Student: The target is TsaE from Bacillota, a protein involved in making the tRNA modification threonylcarbamoyladenosine. Its sequence is: MREYKTSSPEETERLGEQIASGLKGGEVLALFGGMGMGKTALTRGIARGLGIPEGVSSPTFALVHEYKGRVTLYHFDMYRVTSWDDLASTGFFDDLDSGAVLVVEWSENIENALPPEAVRIHLHRGETDGERVIAIEERTDENTGD

The starting design, a 70-residue minibinder, is: SLPMMQSFYRVAARLLAYLRRRLRKARGNPGARARVRATFDKLAARFGENYGDSYGRKLIAMIDRTVRAN

Structure prediction before any mutation:
């Protein structure tokens, strides 16, 4: 588990850009954390690092947004997802292993459907109101052979 | 019920398409294939918790057939 502390949305976005530098396509980034913990800011940074223009926002009622960069990004908002049927209707299973990067906000709601190779990222409030703690679960190259 | 059955087949179709893609990527690699199978066995068990044991067993059988065919 690697932890990062940020003191502003802008710092959280910069962390997202750093994460994106290691993405090759096909990764699932599962975001956990409550409202206002910086999931969308992290996603904006990830998108920027993939060369996607400004304008990334949480999909909300659309459930998923598709963005074209050096690889495709699918940005899911699972807040309203309450069943397997809901999840299937988002196109989540259709987009897995498509070669795109999937960023999945509110992964708590679909945790039992996440592939084991998904990178789990937990966002928490830090000691001050502006501070966030972003904890990224580590994995080894030996376990990524799918 | 008919709505439950229709929901099951909608979801199962998408899960099996995903399984086929994973199996193609794991072709010729027994270790990777075993990990894919283990993943889908876990998904089927969790699926059964939501849809009921009979549908869970049905999905497991569909997974088994799909793995054998690919």
């Amino acid at each position: 588990m690697r932890e990062y502390k940020t003191s502003s949305p802008e710092e959280t976005e910069r962390l997202g850009e750093q994460i994106a530098s290691g993405l090759k396509g096909g990764e699932v980034l599962a975001l956990f954390g409550g409202m206002g913990m910086g999931k969308t800011a992290l996603t904006r940074g990830i998108a920027r690092g993939l060369g996607i223009p400004e304008g990334v926002s949480s999909p909300t009622f659309a459930l998923v947004h598709e963005y074209k960069g050096r690889v495709t990004l699918y940005h899911f908002d699972m807040y309203r997802v309450t069943s397997w049927d809901d999840l299937a209707s988002t196109g989540f299973f259709d987009d897995l292993d498509s070669g795109a990067v999937l960023v999945v906000e509110w992964s708590e709601n679909i945790e039992n459907a996440l592939p084991p190779e998904a990178v789990r990222i937990h966002l928490h409030r830090g000691e001050t109101d502006g501070e966030r703690v972003i904890a990224i679960e580590e994995r080894t190259d030996e376990n990524t052979g799918d | 019920s008919l709505p439950m059955m229709q929901s099951f087949y909608r979801v199962a179709a998408r899960l099996l398409a995903y399984l086929r893609r994973r199996l193609r990527k794991a072709r010729g690699n027994p270790g990777a294939r075993a990990r894919v199978r283990a993943t889908f066995d876990k998904l089927a068990a969790r699926f059964g918790e939501n849809y009921g044991d009979s549908y869970g067993r049905k999905l497991i059988a569909m997974i088994d057939r799909t793995v054998r065919a690919n």

Which site are we looking at?

Tutor: A largely helical patch of the target that includes Trp84, Phe93 and the acidic Asp85, Asp94 and Asp97. All structures and outcomes here are computed predictions, with no experimental confirmation.

Student: Call the best design so far the parent sequence, and compare each mutant with it. What does R22Y do?

Tutor: It underperforms in silico, so the start remains the parent sequence. This helix 1 change trades a positive charge for an aromatic ring, but neither design is placed reliably on the target, so contacts cannot explain the result.

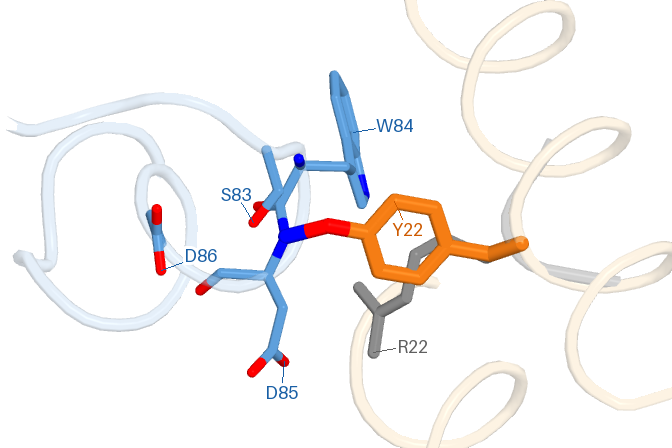
R22Y near target Trp84 and Asp85, with the old binder laid onto the new pose, the old side chain gray, the new one orange and target residues blue. Here and below, any dashes link polar atoms that lie close in one sampled model; the description keeps to bonds found in a majority of the models.

Student: What about R14A with A17R, both in helix 1?

Tutor: This mutant outperforms the start by a wide margin and becomes the parent sequence. A definite pose appears, with Ala14 against the target's Phe93 and Arg17 forming a salt bridge to its Asp94. Less bulk beside the ring and a positive charge beside the acid may both help, though their effects are not separated.

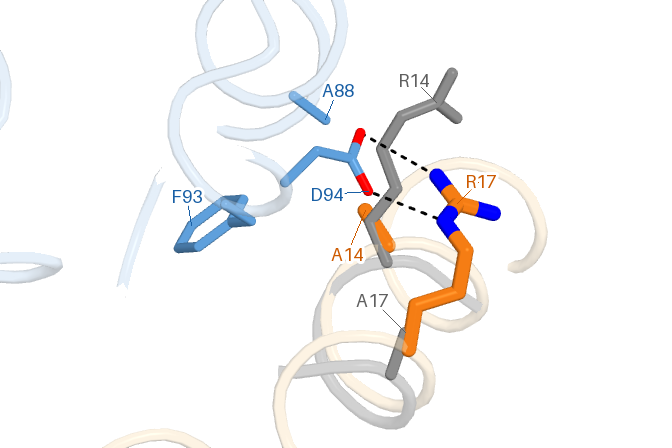
R14A and A17R with target Ala88, Phe93 and Asp94.

Student: And L43M, in helix 2?

Tutor: It underperforms in silico and is dropped. Leu43 rests on the target's Ala113, whereas methionine contacts its Phe93, and the binder's Ser7 loses touch with target Asp85. Branched leucine may fit here better than a more flexible chain.

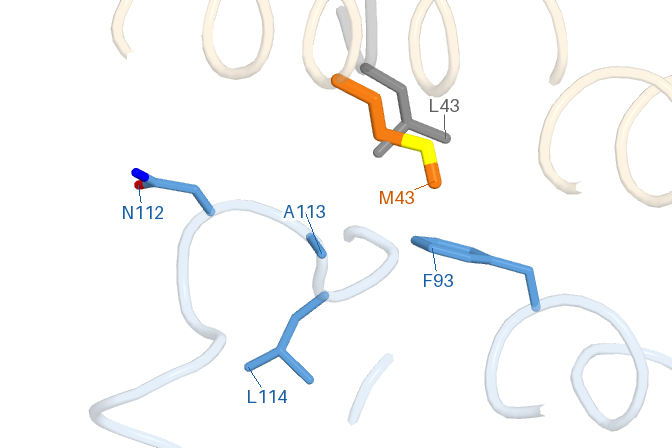
L43M with target Phe93, Asn112 and Ala113.

Student: How do V11F, R21Y and K25N fare together?

Tutor: They underperform heavily, leaving no reliable pose. In the parent sequence, Val11 sits against the target's Trp84 and Asp85, Arg21 hydrogen-bonds to its backbone at Phe93, Asp94 and Leu96, and Lys25 pairs with its Asp97. Added bulk or lost positive charge along helix 1 could be responsible.

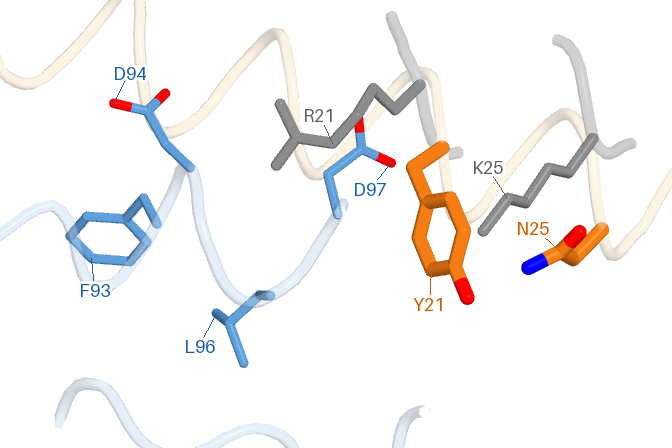
R21Y and K25N with target Phe93, Asp94, Leu96 and Asp97.

Student: What happens with S7H and V11M?

Tutor: The mutant underperforms by a lot, and its placement becomes uncertain. Ser7 and Val11 are small helix 1 residues lying against the target's Asp85. Larger ones may crowd that spot, but neither change is tested alone.

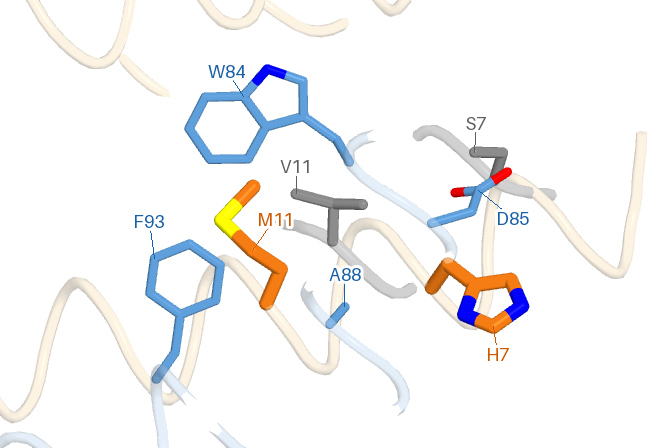
S7H and V11M with target Trp84, Asp85 and Ala88.

Student: And R22G, R35K and F47L?

Tutor: They also underperform badly in silico, with no dependable pose. Before, Arg22 and Arg35 form salt bridges to the target's Glu117 and Asp146 respectively, and Phe47 leans on its Trp84. Glycine removes a charge and may loosen helix 1, though the helix 2 changes could contribute too.

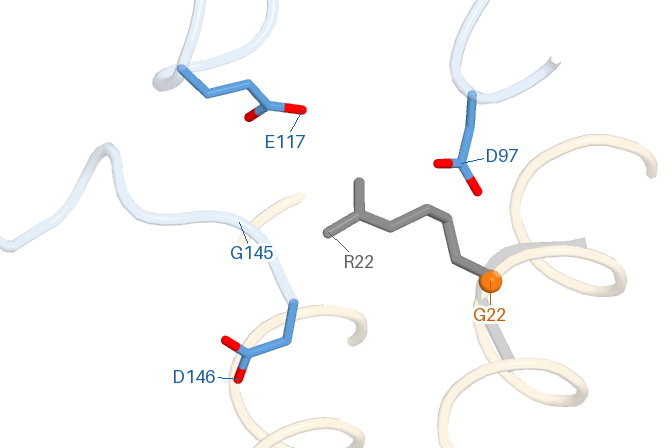
R22G laid onto the earlier design's pose, with target Asp97, Glu117 and Asp146.

Student: What does F47V do?

Tutor: It strongly outperforms the parent sequence and is carried forward. Valine on helix 2 still touches the target's Trp84, and Ser7 gains a hydrogen bond to target Asp85, while the binder's Tyr18, Arg21 and Thr39 give up some contact. The smaller side chain plausibly lets the binder settle better around the tryptophan.

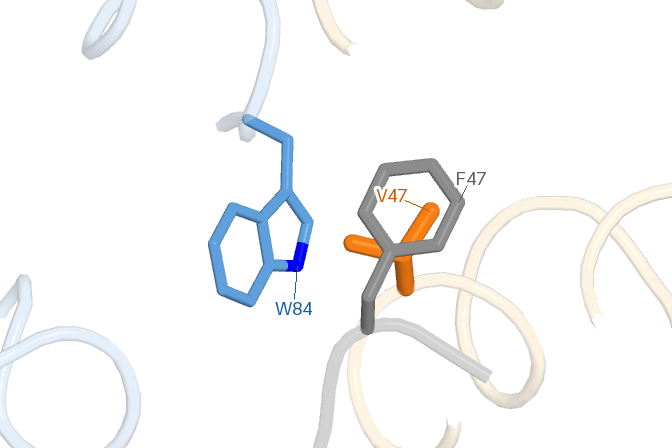
F47V beside target Trp84.

Student: How about K25L?

Tutor: It performs about the same in silico, so lysine stays. A salt bridge from helix 1 to the target's Asp97 becomes simple packing, suggesting that this charge pair is dispensable.

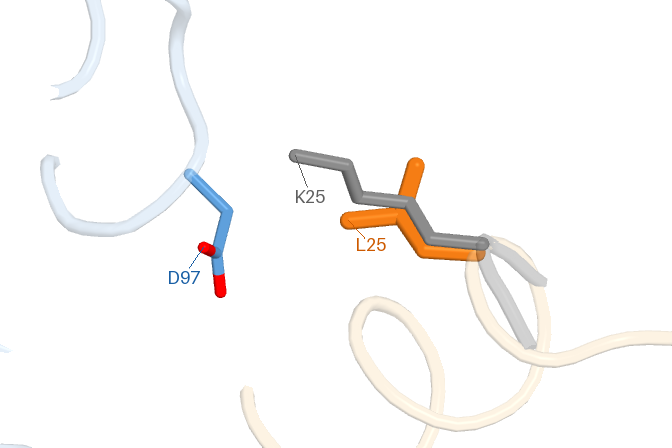
K25L beside target Asp97.

Student: And K25L combined with L15Y and R22L?

Tutor: That mutant underperforms severely and cannot be placed with confidence. In the parent sequence, Leu15 meets the target's Phe93, while Arg22 and Lys25 both pair with its Asp97. Since K25L alone is tolerated, the cause may be the larger tyrosine, the loss of Arg22, or losing both charges together.

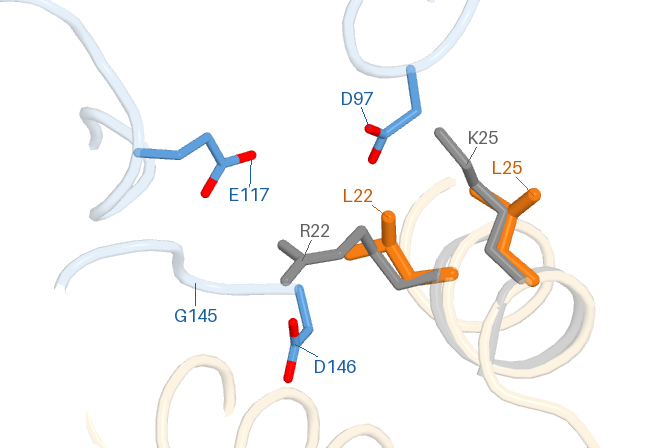
R22L and K25L laid onto the earlier design's pose, with target Asp97 and Glu117.

Student: What comes of R21H?

Tutor: By itself, it underperforms by a large margin. Arg21 hydrogen-bonds to the target's backbone at Phe93 and Leu96. Histidine bonds to target Asp97 instead, and the binder's Arg22 loses its salt bridge there. Arginine's reach and hydrogen-bond donors probably suit those backbone carbonyls in a way the shorter histidine cannot.

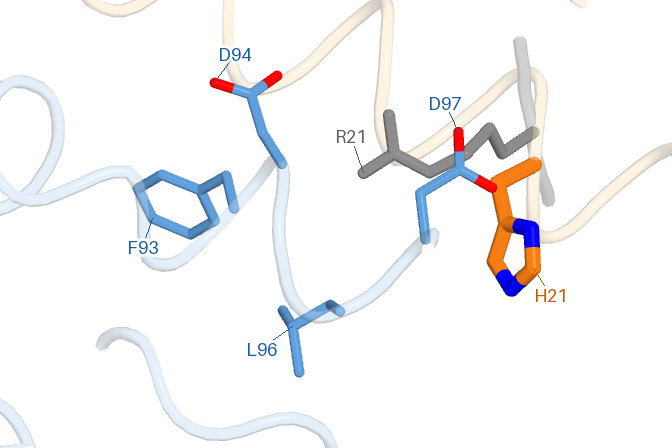
R21H with target Phe93, Leu96 and Asp97.

Student: And V47I?

Tutor: It comes out roughly level, and valine stays. Both branched side chains contact the target's Trp84, so there seems to be room for an extra carbon, but no reward.

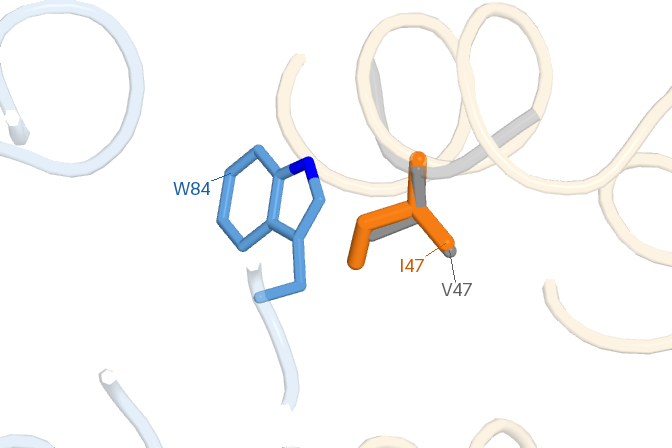
V47I beside target Trp84.

Student: What about R10Y, in helix 1?

Tutor: This one underperforms in silico. Tyrosine lies against the target's Ala88 and Ser89 but gives up arginine's salt bridge to its Asp85. The new packing apparently does not repay the lost charge pair.

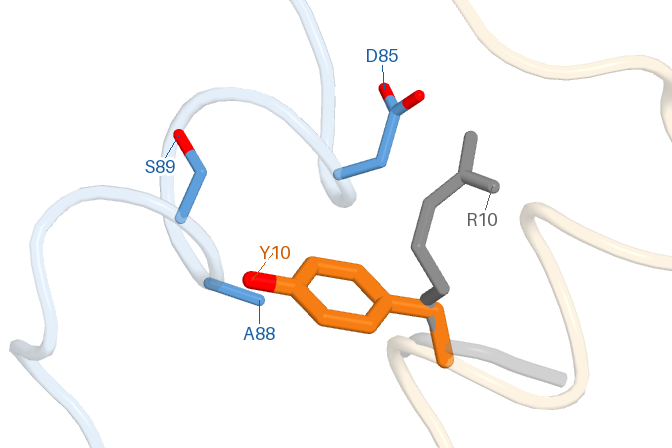
R10Y with target Asp85, Ala88 and Ser89.

Student: And R46A, in helix 2?

Tutor: The mutant outperforms the parent sequence and replaces it. Alanine touches the target's Trp84 and Asn112, just as arginine does, so the contacts do not explain the gain. A compact, helix-favoring residue may simply be easier to accommodate.

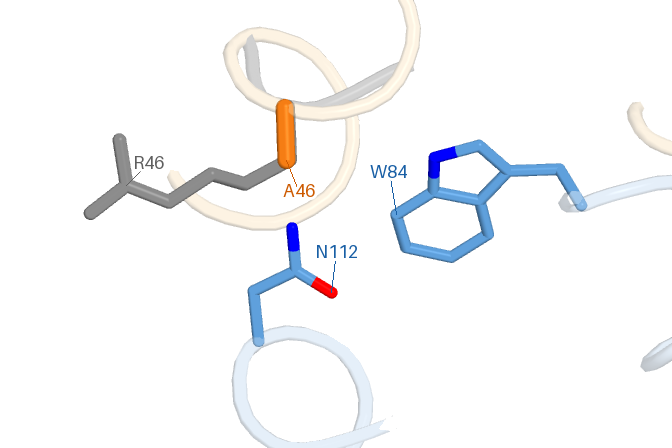
R46A with target Trp84 and Asn112.

Student: What does A46I do at that same position?

Tutor: It underperforms, so alanine is retained. Isoleucine keeps the same target neighbors, but the binder's Leu43 loses contact with target Ala113. Extra bulk may hold helix 2 away, which would also fit alanine's advantage over arginine.

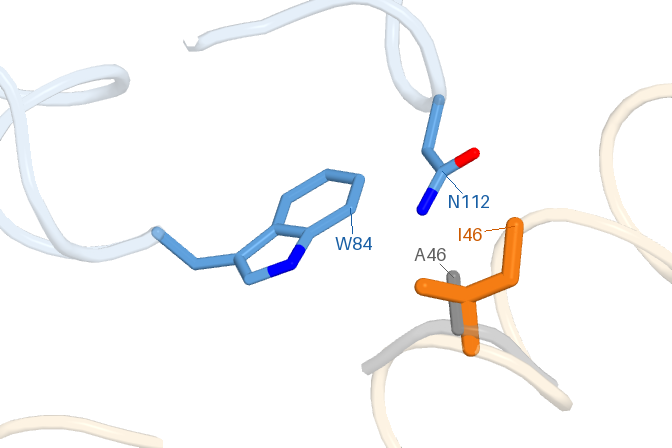
A46I with target Trp84 and Asn112.

Student: How do R21V, R22Y and V47W fare?

Tutor: Together they underperform greatly in silico, and no trustworthy pose remains. The changes remove Arg21's hydrogen bonds to the target backbone and Arg22's salt bridges to target Asp97 and Glu117, and put a large ring where valine meets target Trp84. Any of these could matter.

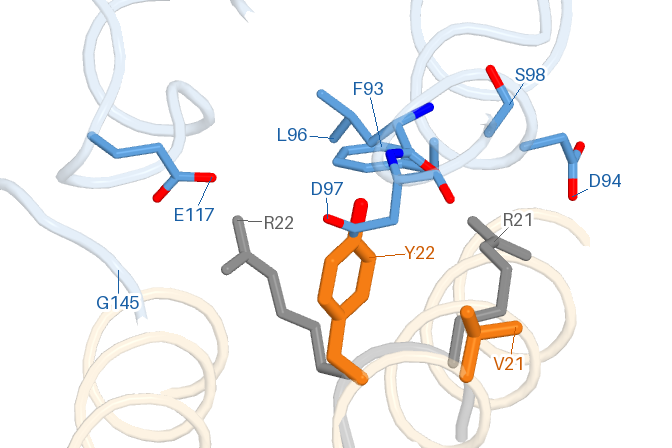
R21V and R22Y laid onto the earlier design's pose, with target Phe93, Leu96, Asp97 and Glu117.

Student: And A14K?

Tutor: It underperforms the parent sequence. Ala14 only grazes the target's Ala88 and Phe93. Lysine gains a salt bridge to target Asp94, but Arg21 loses its packing there, and Arg22 and Lys25 lose theirs on target Asp97. A long side chain here seems to disturb the contacts further along helix 1.

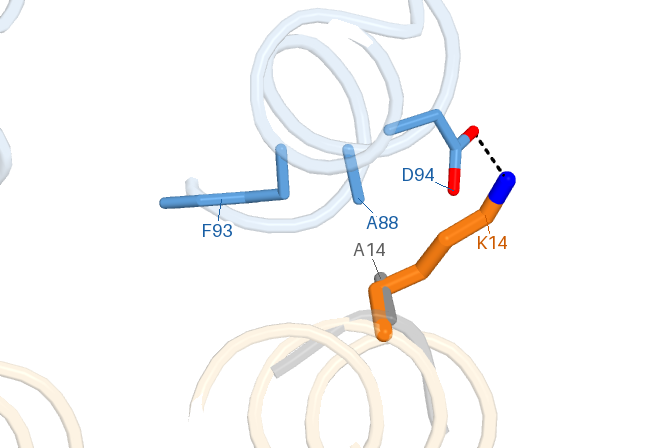
A14K with target Ala88, Phe93 and Asp94.

Student: What about A13P with V47I?

Tutor: In silico, the pair underperforms sharply. Neither residue at binder position 13 keeps a steady target contact, and Ile47 still meets target Trp84. The binder's Tyr51 gains contact with that ring, while its Lys25 and Leu43 lose packing. Because V47I alone is neutral in an earlier parent sequence, proline distorting helix 1 is the likelier cause.

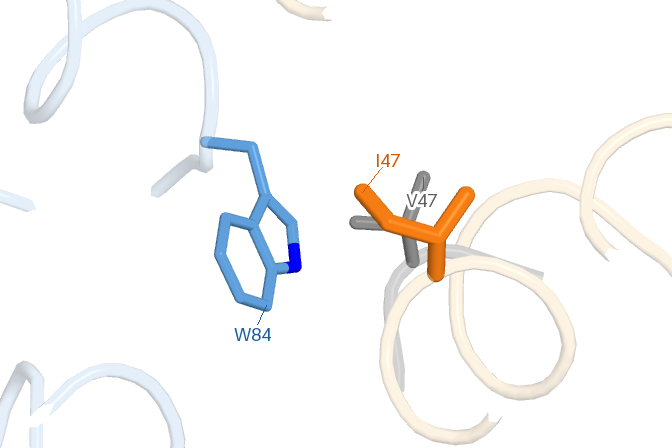
V47I next to target Trp84.

Student: And P3E, G31E and N50E?

Tutor: This mutant outperforms the parent sequence, and all three changes are kept. Asn50 on helix 2 touches the target's Trp84; glutamate also reaches its Ser83 and hydrogen-bonds to the Trp84 backbone, presumably accepting from the amide. That may explain the gain, but Glu3 and Glu31, which have no lasting target contact, could help through the binder's own helices.

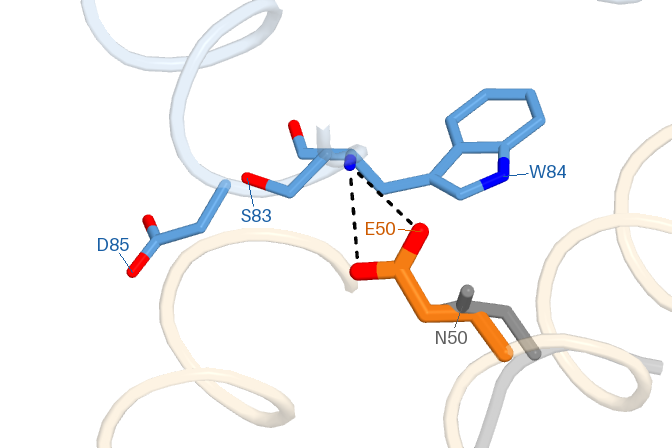
N50E with target Ser83, Trp84 and Asp85.

Student: What happens with Y18T and V47Y?

Tutor: They underperform by a wide margin. Tyr18 on helix 1 covers the target's Phe93 and Leu96, whereas threonine hydrogen-bonds to the Phe93 backbone. Tyr47 still touches target Trp84, but Arg21's backbone bond shifts from target Phe93 to Asp94, and Arg22 loses its bridge to target Asp97. Lost hydrophobic cover and added bulk may both contribute.

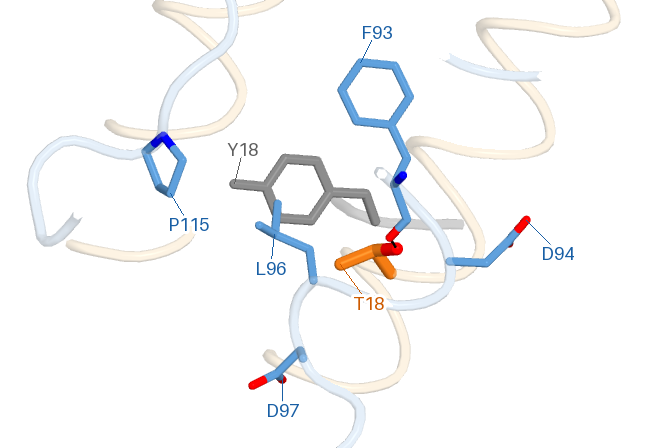
Y18T with target Phe93, Leu96 and Pro115.

Student: Which design comes out best overall?

Tutor: The one carrying P3E, R14A, A17R, G31E, R46A, F47V and N50E. It far outperforms the start in silico and has a confidently predicted interface. Its sequence is: SLEMMQSFYRVAAALLRYLRRRLRKARGNPEARARVRATFDKLAAAVGEEYGDSYGRKLIAMIDRTVRAN

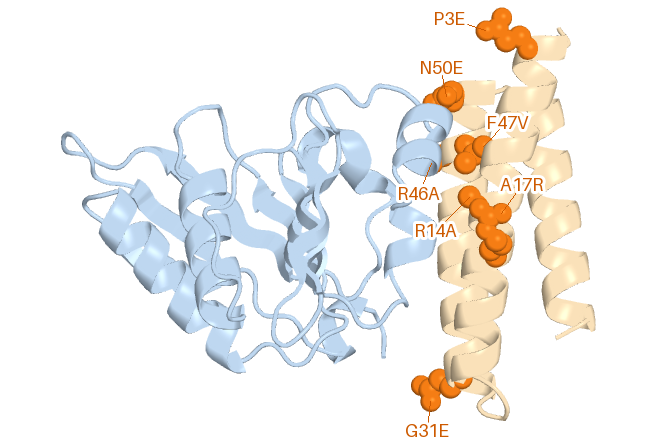
The whole final complex, with the target pale blue, the binder pale orange and side chains that differ from the start as orange spheres.

Student: So what does this target want from a binder?

Tutor: The predictions favor close hydrophobic packing around the target's two aromatic residues. The binder's Val11, Leu43, Ala46 and Val47 surround Trp84, while its Ala14, Leu15 and Tyr18 meet Phe93. Among the residues tried, alanine does best at binder positions 14 and 46, and valine or isoleucine at 47.

Around that packing, they favor arginines along helix 1: Arg10 for the target's Asp85, Arg17 for its Asp94, Arg22 for its Asp97 and Glu117, and especially Arg21 for its backbone at Phe93. Single changes support Arg10 and Arg21 most directly, whereas Lys25 appears replaceable. The binder's Ser7 and Glu50 add hydrogen bonds to target Asp85 and the Trp84 backbone respectively.

The predictions argue against bulk at binder positions 14 and 46, aromatic rings at 47, shortening Arg21, and probably proline within helix 1. Even a new salt bridge can come with a poorer design when neighboring contacts are lost.